Antibody mutations against the DRBM domain of ribonuclease 3

The surface this antibody Fv covers spans strands, helices and loops of the DRBM domain of ribonuclease 3 from Albidiferax ferrireducens, and mixes hydrophobic side chains with polar and charged ones. All structures and changes in binding described here are predictions, not measurements.

Target sequence: DPKTELQEWLQGRKMNLPLYRVVATLGAAHKQTFDVECEIVELNFLERGIGGSRRAGEQAAAAAMLQTLKA

Starting design: VH: EVQLVESGGGLVKPGGSLRLSCAASGFTFSNYNMHWVRQTPEKRLEWVATIMAVADITYFPDSVKGRFTISRDNAKNSLYLQMNSLRAEDTAVYYCARGPSRGMRYAYNNMDVWGQGTTVTVSS VL: DIVMTQTPLSLSVTPGQPASISCKSSQRIKQTPGRSRLNWYLQKPGQSPQLLIYYASNRASGVPDRFSGSGSGTDFTLKISRVEAEDVGVYYCMQYRARKYTFGGGTKVEIK

Computed backbone of the complex, before any changes:
């Protein structure tokens, strides 16, 4: 679970939790796509993810952030 | 009042090593991410290293990864760049630059303060 | 990596006339609405780079009103409404969308 993994990575370093926000929704009412931003304020990092629900978008954004942190 | 002063540049043969220092003053050094950026003789700017305020987190581009090491000493307000296995293409003016402060929401900014630079020449 | 392409490479301007510099990225620089992670720097002759514009459009402290930045996505512009002698130097854009930071190739501005 990317959101949980990201939270644990940050808490292990005594940082604040990630901030998530929906920056856009696209598509028809029955098939929406959520564009979600994940921010780590202490590092000034931003990543985004897209999913069929807010939570799926948040998970995608968290996964992208984990890739950035571990690269 | 915020100042960054680099030192340690010089002439070195290919394959050699050199250690650069950056002395910081006028701000709480330990709260800031820090970078090294170099400027080639062709005047291109290239990022070469980042160290986060959390000192176990560092980043490098592929061009220097494995050859350069970045470190900091918060008690001495100092940033360091260890350059090993130097090549002719590493010839540049090396700047330290201040990154974002930890804990500031929506803080600008990467590389808002730069030092005056120290020149590294790698030549046989 | 995100490639930043600046045009023109150089610009010779009559004093008092406007100047415009373009910076294009190979990928979108769109993290938060109104806060594209794109800075502009000026390096005056013999000096280190200094920050002019952050988040594509916000002037850094002490930067004159004649400098303005705009753009989003992949296309960004720096404008100088009336070029003065002190504006001579090389202008660079930089993206910091992610941890791998990249600069444009620079635009040299001269007074003719």
């Amino acid at each position: 679970d990317p959101k949980t993994e990201l939270q644990e990575w940050l808490q292990g370093r005594k940082m604040n939790l990630p901030l998530y926000r929906v920056v856009a929704t696209l598509g028809a009412a029955h098939k929406q796509t959520f564009d979600v931003e994940c921010e780590i304020v202490e590092l000034n990092f931003l990543e985004r993810g897209i999913g069929g629900s807010r939570r799926a978008g948040e998970q995608a954004a968290a996964a992208a952030m984990l890739q950035t942190l571990k690269a | 009042e915020v100042q960054l002063v680099e030192s340690g540049g010089g002439l070195v043969k290919p394959g050699g090593s050199l250690r650069l220092s950056c002395a910081a003053s006028g701000f709480t050094f330990s709260n800031y991410n820090m970078h090294w950026v170099r400027q080639t003789p062709e005047k291109r700017l290239e990022w070469v290293a980042t160290i986060m305020a959390v000192a176990d987190i560092t980043y490098f581009p592929d061009s220097v990864k494995g050859r350069f090491t970045i470190s900091r000493d918060n008690a001495k307000n100092s940033l360091y760049l260890q350059m090993n296995s130097l090549r002719a293409e590493d010839t540049a003016v090396y700047y330290c630059a201040r990154g974002p402060s930890r804990g500031m929401r929506y803080a600008y900014n990467n590389m808002d303060v730069w030092g005056q630079g120290t020149t590294v020449t790698v030549s046989s | 990596d995100i490639v930043m392409t600046q045009t023109p490479l150089s610009l010779s301007v009559t004093p008092g006339q406007p100047a415009s510099i373009s910076c294009k990225s190979s990928q979108r620089i769109k993290q938060t609405p109104g806060r594209s992670r794109l800075n502009w720097y000026l390096q005056k002759p013999g000096q280190s780079p200094q920050l002019l514009i952050y988040y594509a459009s916000n002037r850094a402290s002490g930067v004159p009103d004649r400098f303005s930045g705009s753009g989003s996505g992949t296309d960004f512009t720096l404008k100088i409404s009336r070029v003065e002698a002190e504006d001579v130097g090389v202008y660079y854009c930089m993206q910091y969308r992610a941890r791998k930071y990249t600069f444009g190739g620079g635009t040299k501005v001269e007074i003719k």

Residues are numbered sequentially along each chain, not by an antibody scheme. Each trial makes a mutation in the parent, the best design so far, and is judged against it.

Problem 1. What does light-chain Q31→K, in CDR-L1, do to predicted binding?

Solution. It is expected to reduce affinity, so the starting design stays the parent. A neutral amide becomes a positive charge, but neither design can be placed reliably on the target, so contacts offer no explanation.

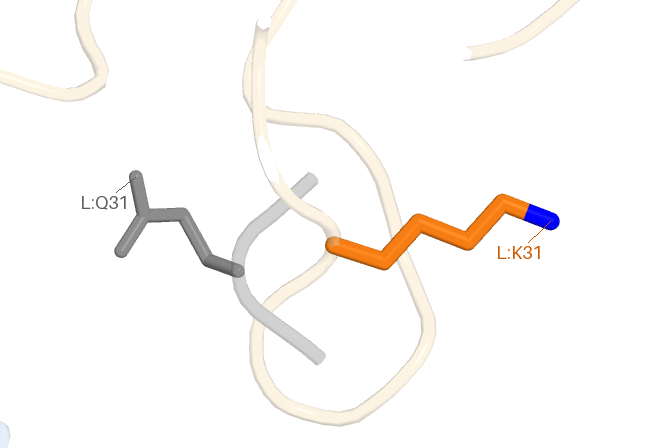
Light-chain Q31→K, with the old side chain gray and the new one orange; target residues, blue in close-ups, are too distant to appear here. Only one of the repeated predictions is pictured each time, with dashes for its possible hydrogen bonds; the discussion ignores those that don't recur across predictions.

Problem 2. How does heavy-chain R105→A, in CDR-H3, fare?

Solution. The variant is inferior by the score and is set aside. Alanine removes a long, charged side chain, though with both poses uncertain, no particular lost contact can be blamed.

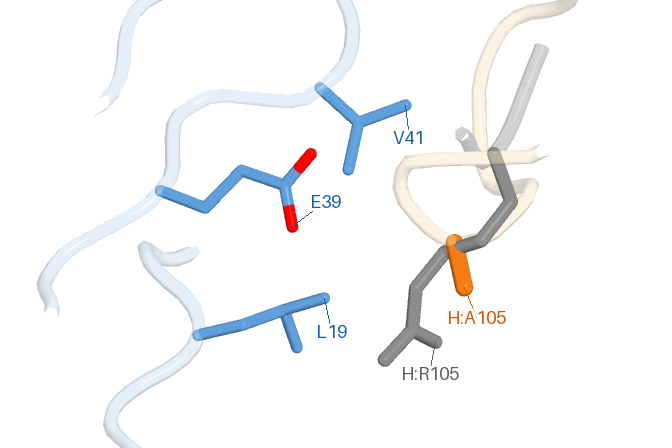
Heavy-chain R105→A, with target L19, E39 and V41.

Problem 3. What follows from light-chain T32→H, in CDR-L1?

Solution. The modelled interaction gets weaker, and threonine stays. Histidine is bulkier, but the binding geometry is too uncertain to say whether size matters.

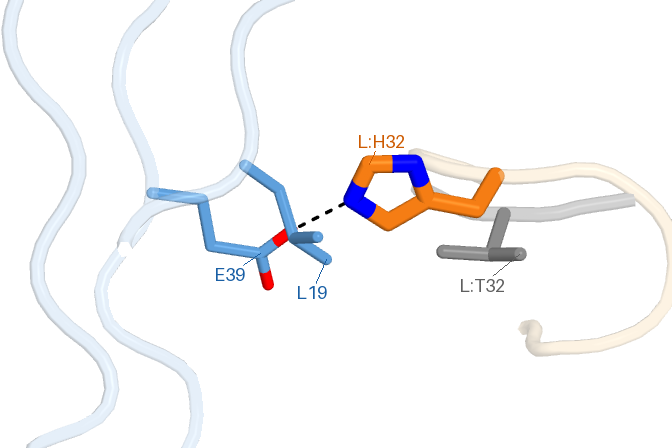
Light-chain T32→H, with target L19 and E39.

Problem 4. Does heavy-chain I57→Q, in CDR-H2, help or hurt?

Solution. It is predicted to impair binding and is dropped. Losing a hydrophobic side chain may be the cost, although there is no dependable pose to confirm this.

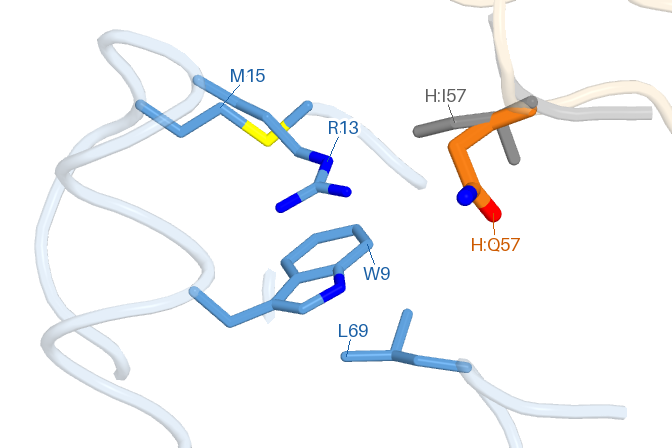
Heavy-chain I57→Q, with target W9, R13, M15 and L69.

Problem 5. How does light-chain R99→I, in CDR-L3, compare with the parent?

Solution. It is expected to enhance affinity and is carried forward. The parent has no settled pose, whereas the new isoleucine rests against target F45. A branched hydrocarbon probably suits that aromatic ring better than a flexible, charged arginine does.

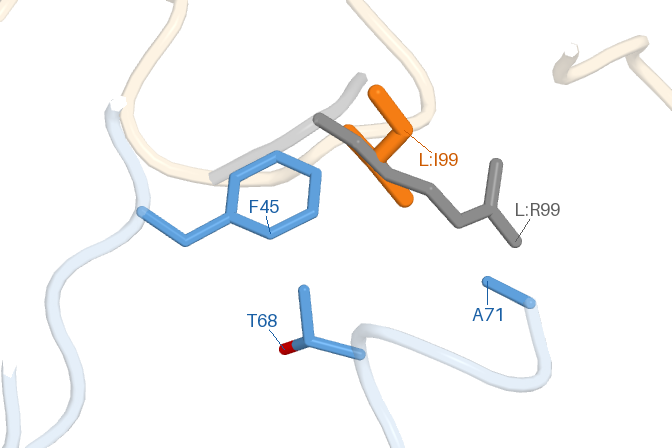
Light-chain R99→I, with target F45, T68 and A71.

Problem 6. What is the effect of heavy-chain R102→S, in CDR-H3?

Solution. The modelled interaction gets stronger, and this variant becomes the parent. Arginine forms a salt bridge with target E42; serine instead lies against E42, and their backbones share a hydrogen bond. Heavy-chain Y106 also gains packing with target E39. The smaller residue may let the loop fit more closely, outweighing the lost charge pair.

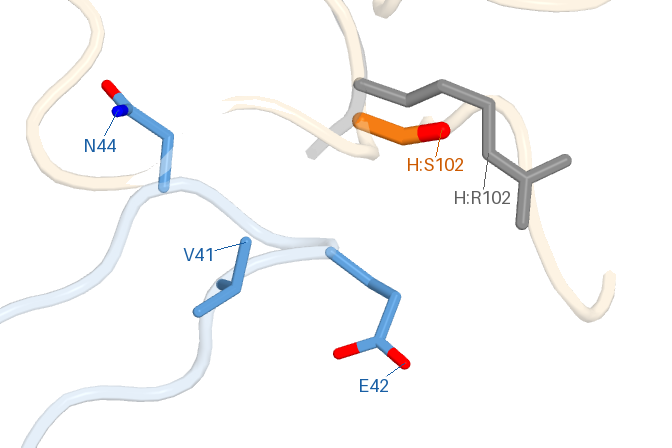
Heavy-chain R102→S, with target V41, E42 and N44.

Problem 7. What happens with heavy-chain R105→L, in CDR-H3?

Solution. The variant is expected to be a much weaker binder and is discarded. In the parent, arginine lies against target L19, E39 and V41 and forms a salt bridge with E39. Leucine cannot pair with that charge, which may explain why the variant has no reliable pose.

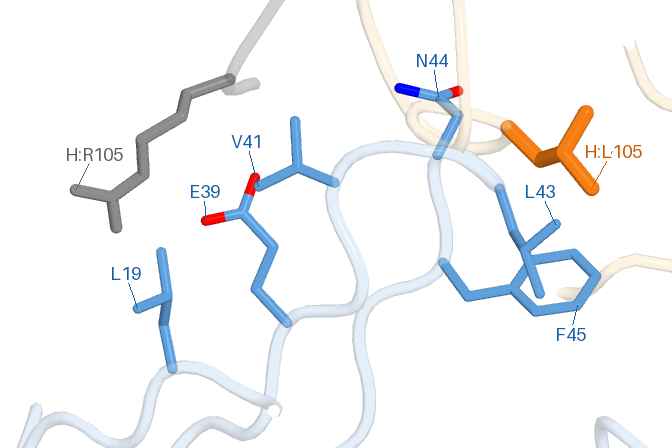
Heavy-chain R105→L, with target L19, E39, V41, L43, N44 and F45.

Problem 8. How does heavy-chain R105→P fare at the same position?

Solution. It is far inferior by the score, so arginine stays. Proline only grazes target V41, and the salt bridge disappears. Heavy-chain Y106 also loses its hydrogen bonds to target R21 and E37 and its packing against E37, suggesting that proline's rigid ring disturbs the loop. A new hydrogen bond from light-chain R37 to target N44 apparently cannot compensate.

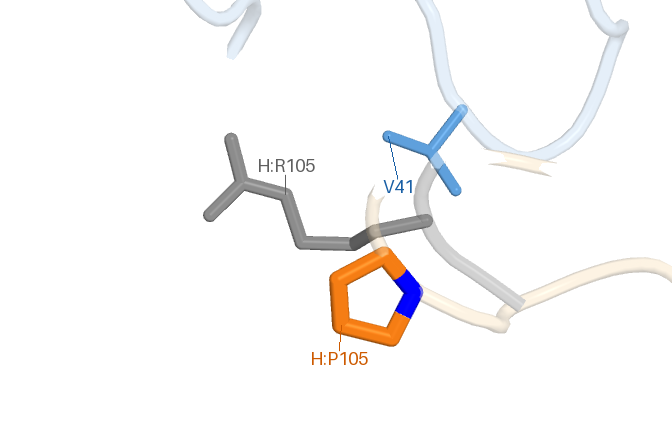
Heavy-chain R105→P, with target V41.

Problem 9. What does heavy-chain N33→Y, in CDR-H1, do?

Solution. It is predicted to impair binding severely and is not kept. Asparagine only brushes target E42, L43 and N44, and with tyrosine the antibody's placement becomes uncertain. The large ring may not fit the available space.

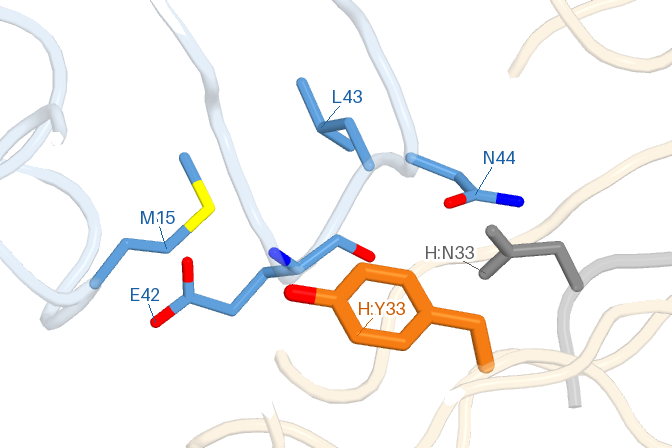
Heavy-chain N33→Y, with target M15, E42, L43 and N44.

Problem 10. Which way does heavy-chain P100→A, in CDR-H3, move the prediction?

Solution. It is expected to reduce affinity, and proline stays. Either residue sits against target N44, but losses appear elsewhere: heavy-chain A55 leaves target R13, while heavy-chain Y106 loses packing with target E37 and a backbone hydrogen bond to target E39. Proline probably helps hold the loop in shape.

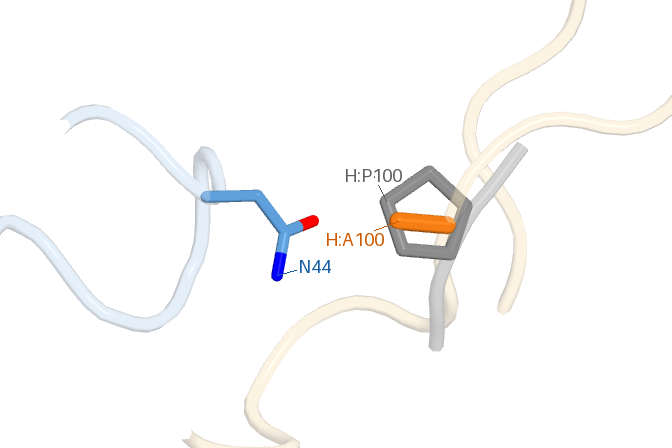
Heavy-chain P100→A, with target N44.

Problem 11. What results from heavy-chain Y59→L, in CDR-H2?

Solution. The modelled interaction gets much weaker, leaving the parent in place. Tyrosine nestles against target F45, L69 and A71 and hydrogen-bonds to the L69 backbone. The leucine variant has no trustworthy pose, suggesting that hydrophobicity alone cannot replace the ring and its hydroxyl.

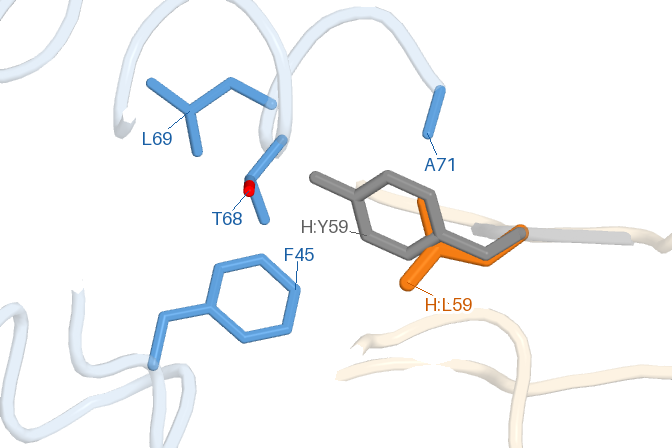
Heavy-chain Y59→L, with target F45, T68, L69 and A71.

Problem 12. How does heavy-chain Y59→R compare with the parent?

Solution. It is expected to reduce affinity sharply and is dropped. Arginine still meets target F45 and hydrogen-bonds to the target T68 backbone, but the pose shifts. Light-chain R37 gains a salt bridge with target E39 and a hydrogen bond to target N44, and light-chain R97 reaches target L46. Meanwhile, heavy-chain V54 and P100 lose their packing with target E42 and N44 respectively, and heavy-chain R105 loses its salt bridge. The heavy-chain contacts seem to matter more.

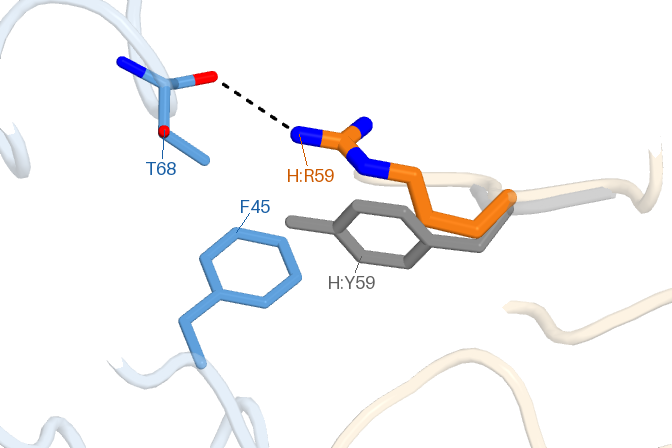
Heavy-chain Y59→R, with target F45 and T68.

Problem 13. What is predicted for heavy-chain M52→Y, in CDR-H2?

Solution. The variant is far inferior by the score, so methionine stays. Both side chains contact target L43 and F45, but heavy-chain Y59 loses its packing with target L69 and A71, perhaps displaced by the added ring. That appears to outweigh new packing of heavy-chain I57 against target M15 and a backbone hydrogen bond from heavy-chain M104 to target N44.

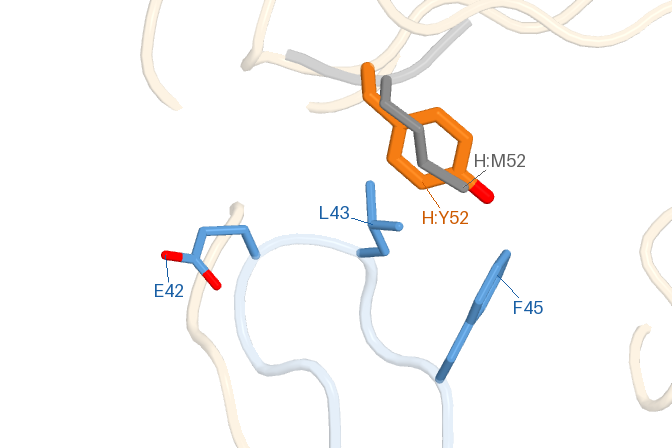
Heavy-chain M52→Y, with target E42, L43 and F45.

Problem 14. What follows from heavy-chain N33→H, in CDR-H1?

Solution. It is predicted to improve binding and joins the parent. Where asparagine makes glancing contact, histidine packs against target L43 and N44 and hydrogen-bonds to N44 and the L43 backbone. Heavy-chain M104 adds a backbone hydrogen bond to target N44. Histidine plausibly fills a gap that asparagine leaves open and tyrosine overfills.

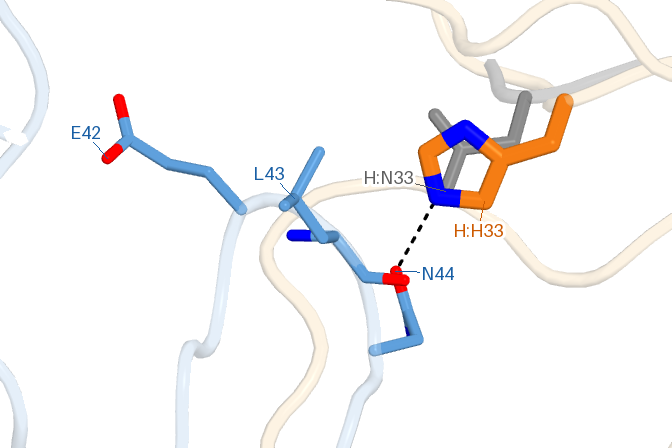
Heavy-chain N33→H, with target E42, L43 and N44.

Problem 15. Does heavy-chain R105→K, in CDR-H3, help or hurt?

Solution. The variant is expected to be a far weaker binder and is set aside. Arginine contacts target L19 and V41 and pairs with target E39, whereas lysine yields no dependable pose. Positive charge alone seems insufficient; arginine's reach and flat guanidinium group may both matter.

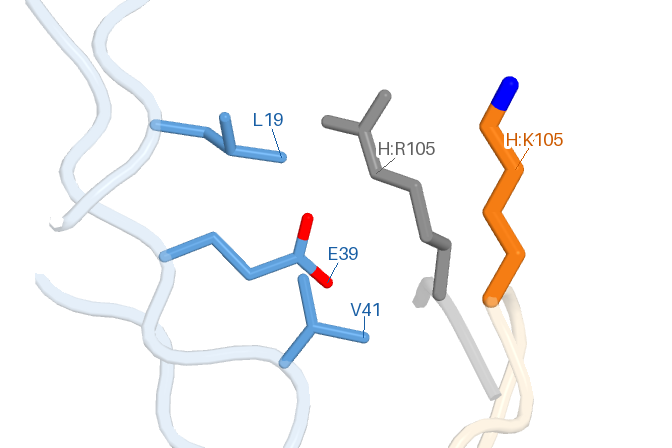
Heavy-chain R105→K, with target L19, E39 and V41.

Problem 16. What is the effect of heavy-chain G103→L, in CDR-H3?

Solution. The modelled interaction gets weaker, and glycine stays. Glycine's backbone hydrogen-bonds to that of target V41, while leucine makes no lasting contact. Heavy-chain H33 loses its bond to the target L43 backbone and its packing with target N44, and heavy-chain S102 loses its bond to the target E42 backbone. This close approach probably depends on glycine's small size or flexibility.

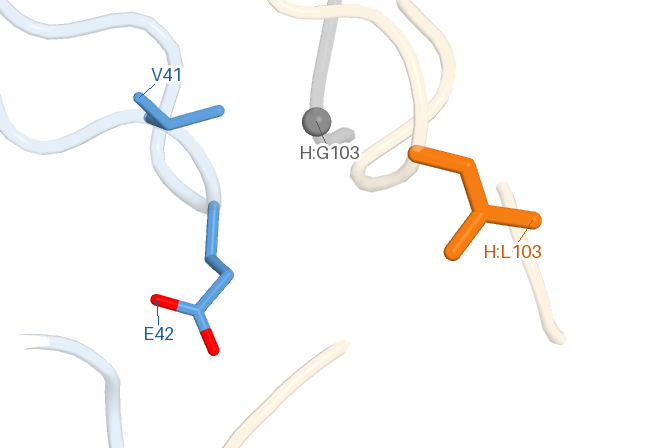
Heavy-chain G103→L, with target V41 and E42.

Problem 17. How does heavy-chain R105→I, in CDR-H3, fare?

Solution. It is predicted to impair binding greatly and is not kept. Isoleucine retains contact with target V41, but loses target L19 and the salt bridge to target E39. Heavy-chain H33 and Y106 also lose packing with target N44 and E39 respectively. A short hydrophobic side chain seems to do only part of arginine's job.

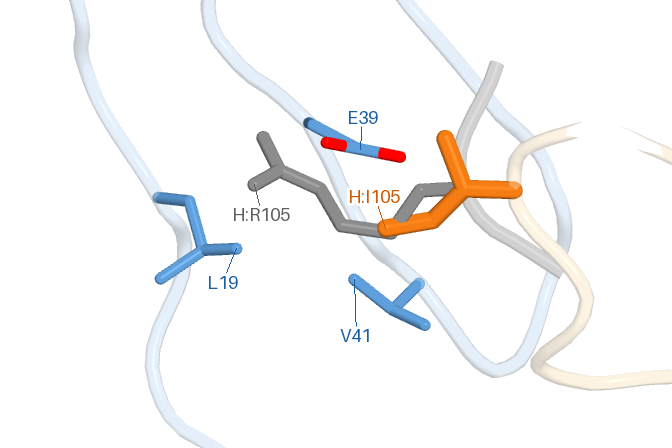
Heavy-chain R105→I, with target L19, E39 and V41.

The best design of the series combines light-chain R99→I with heavy-chain N33→H/R102→S. It is far superior to the starting design by the score, and its interface is predicted with confidence.

Final design: VH: EVQLVESGGGLVKPGGSLRLSCAASGFTFSNYHMHWVRQTPEKRLEWVATIMAVADITYFPDSVKGRFTISRDNAKNSLYLQMNSLRAEDTAVYYCARGPSSGMRYAYNNMDVWGQGTTVTVSS VL: DIVMTQTPLSLSVTPGQPASISCKSSQRIKQTPGRSRLNWYLQKPGQSPQLLIYYASNRASGVPDRFSGSGSGTDFTLKISRVEAEDVGVYYCMQYRAIKYTFGGGTKVEIK

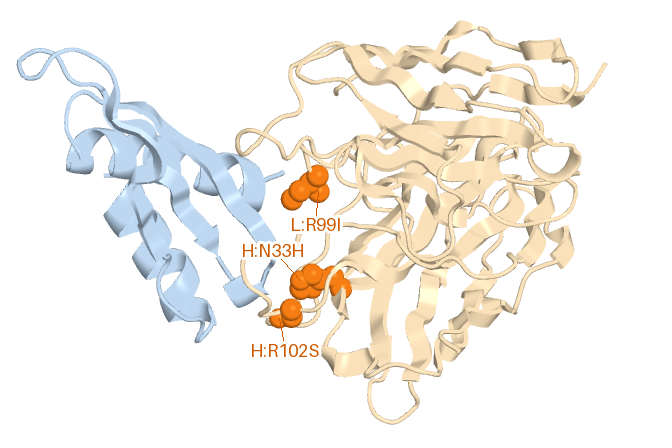
The whole final complex, with the target pale blue, the binder pale orange and the side chains that differ from the start as orange spheres.

On this target, the predictions favor a CDR-H3 whose backbone hydrogen-bonds along target V41, E42 and N44, with proline at heavy-chain 100, serine at 102 and glycine at 103. They favor arginine at heavy-chain 105, pairing with target E39 while covering target L19 and V41. Heavy-chain Y106 and Y108, untested here, add hydrogen bonds to target R21, E37 and E39. A compact polar ring, histidine, suits heavy-chain 33 beside target L43 and N44.

Around target F45, the predictions favor closely fitted hydrophobic side chains: methionine at heavy-chain 52, isoleucine at light-chain 99 and tyrosine at heavy-chain 59, which also bonds to the target L69 backbone. They disfavor tyrosine at heavy-chain 33 or 52, leucine at heavy-chain 103, arginine at heavy-chain 102 or light-chain 99, and every tested replacement of heavy-chain Y59 or R105, even one that keeps the charge.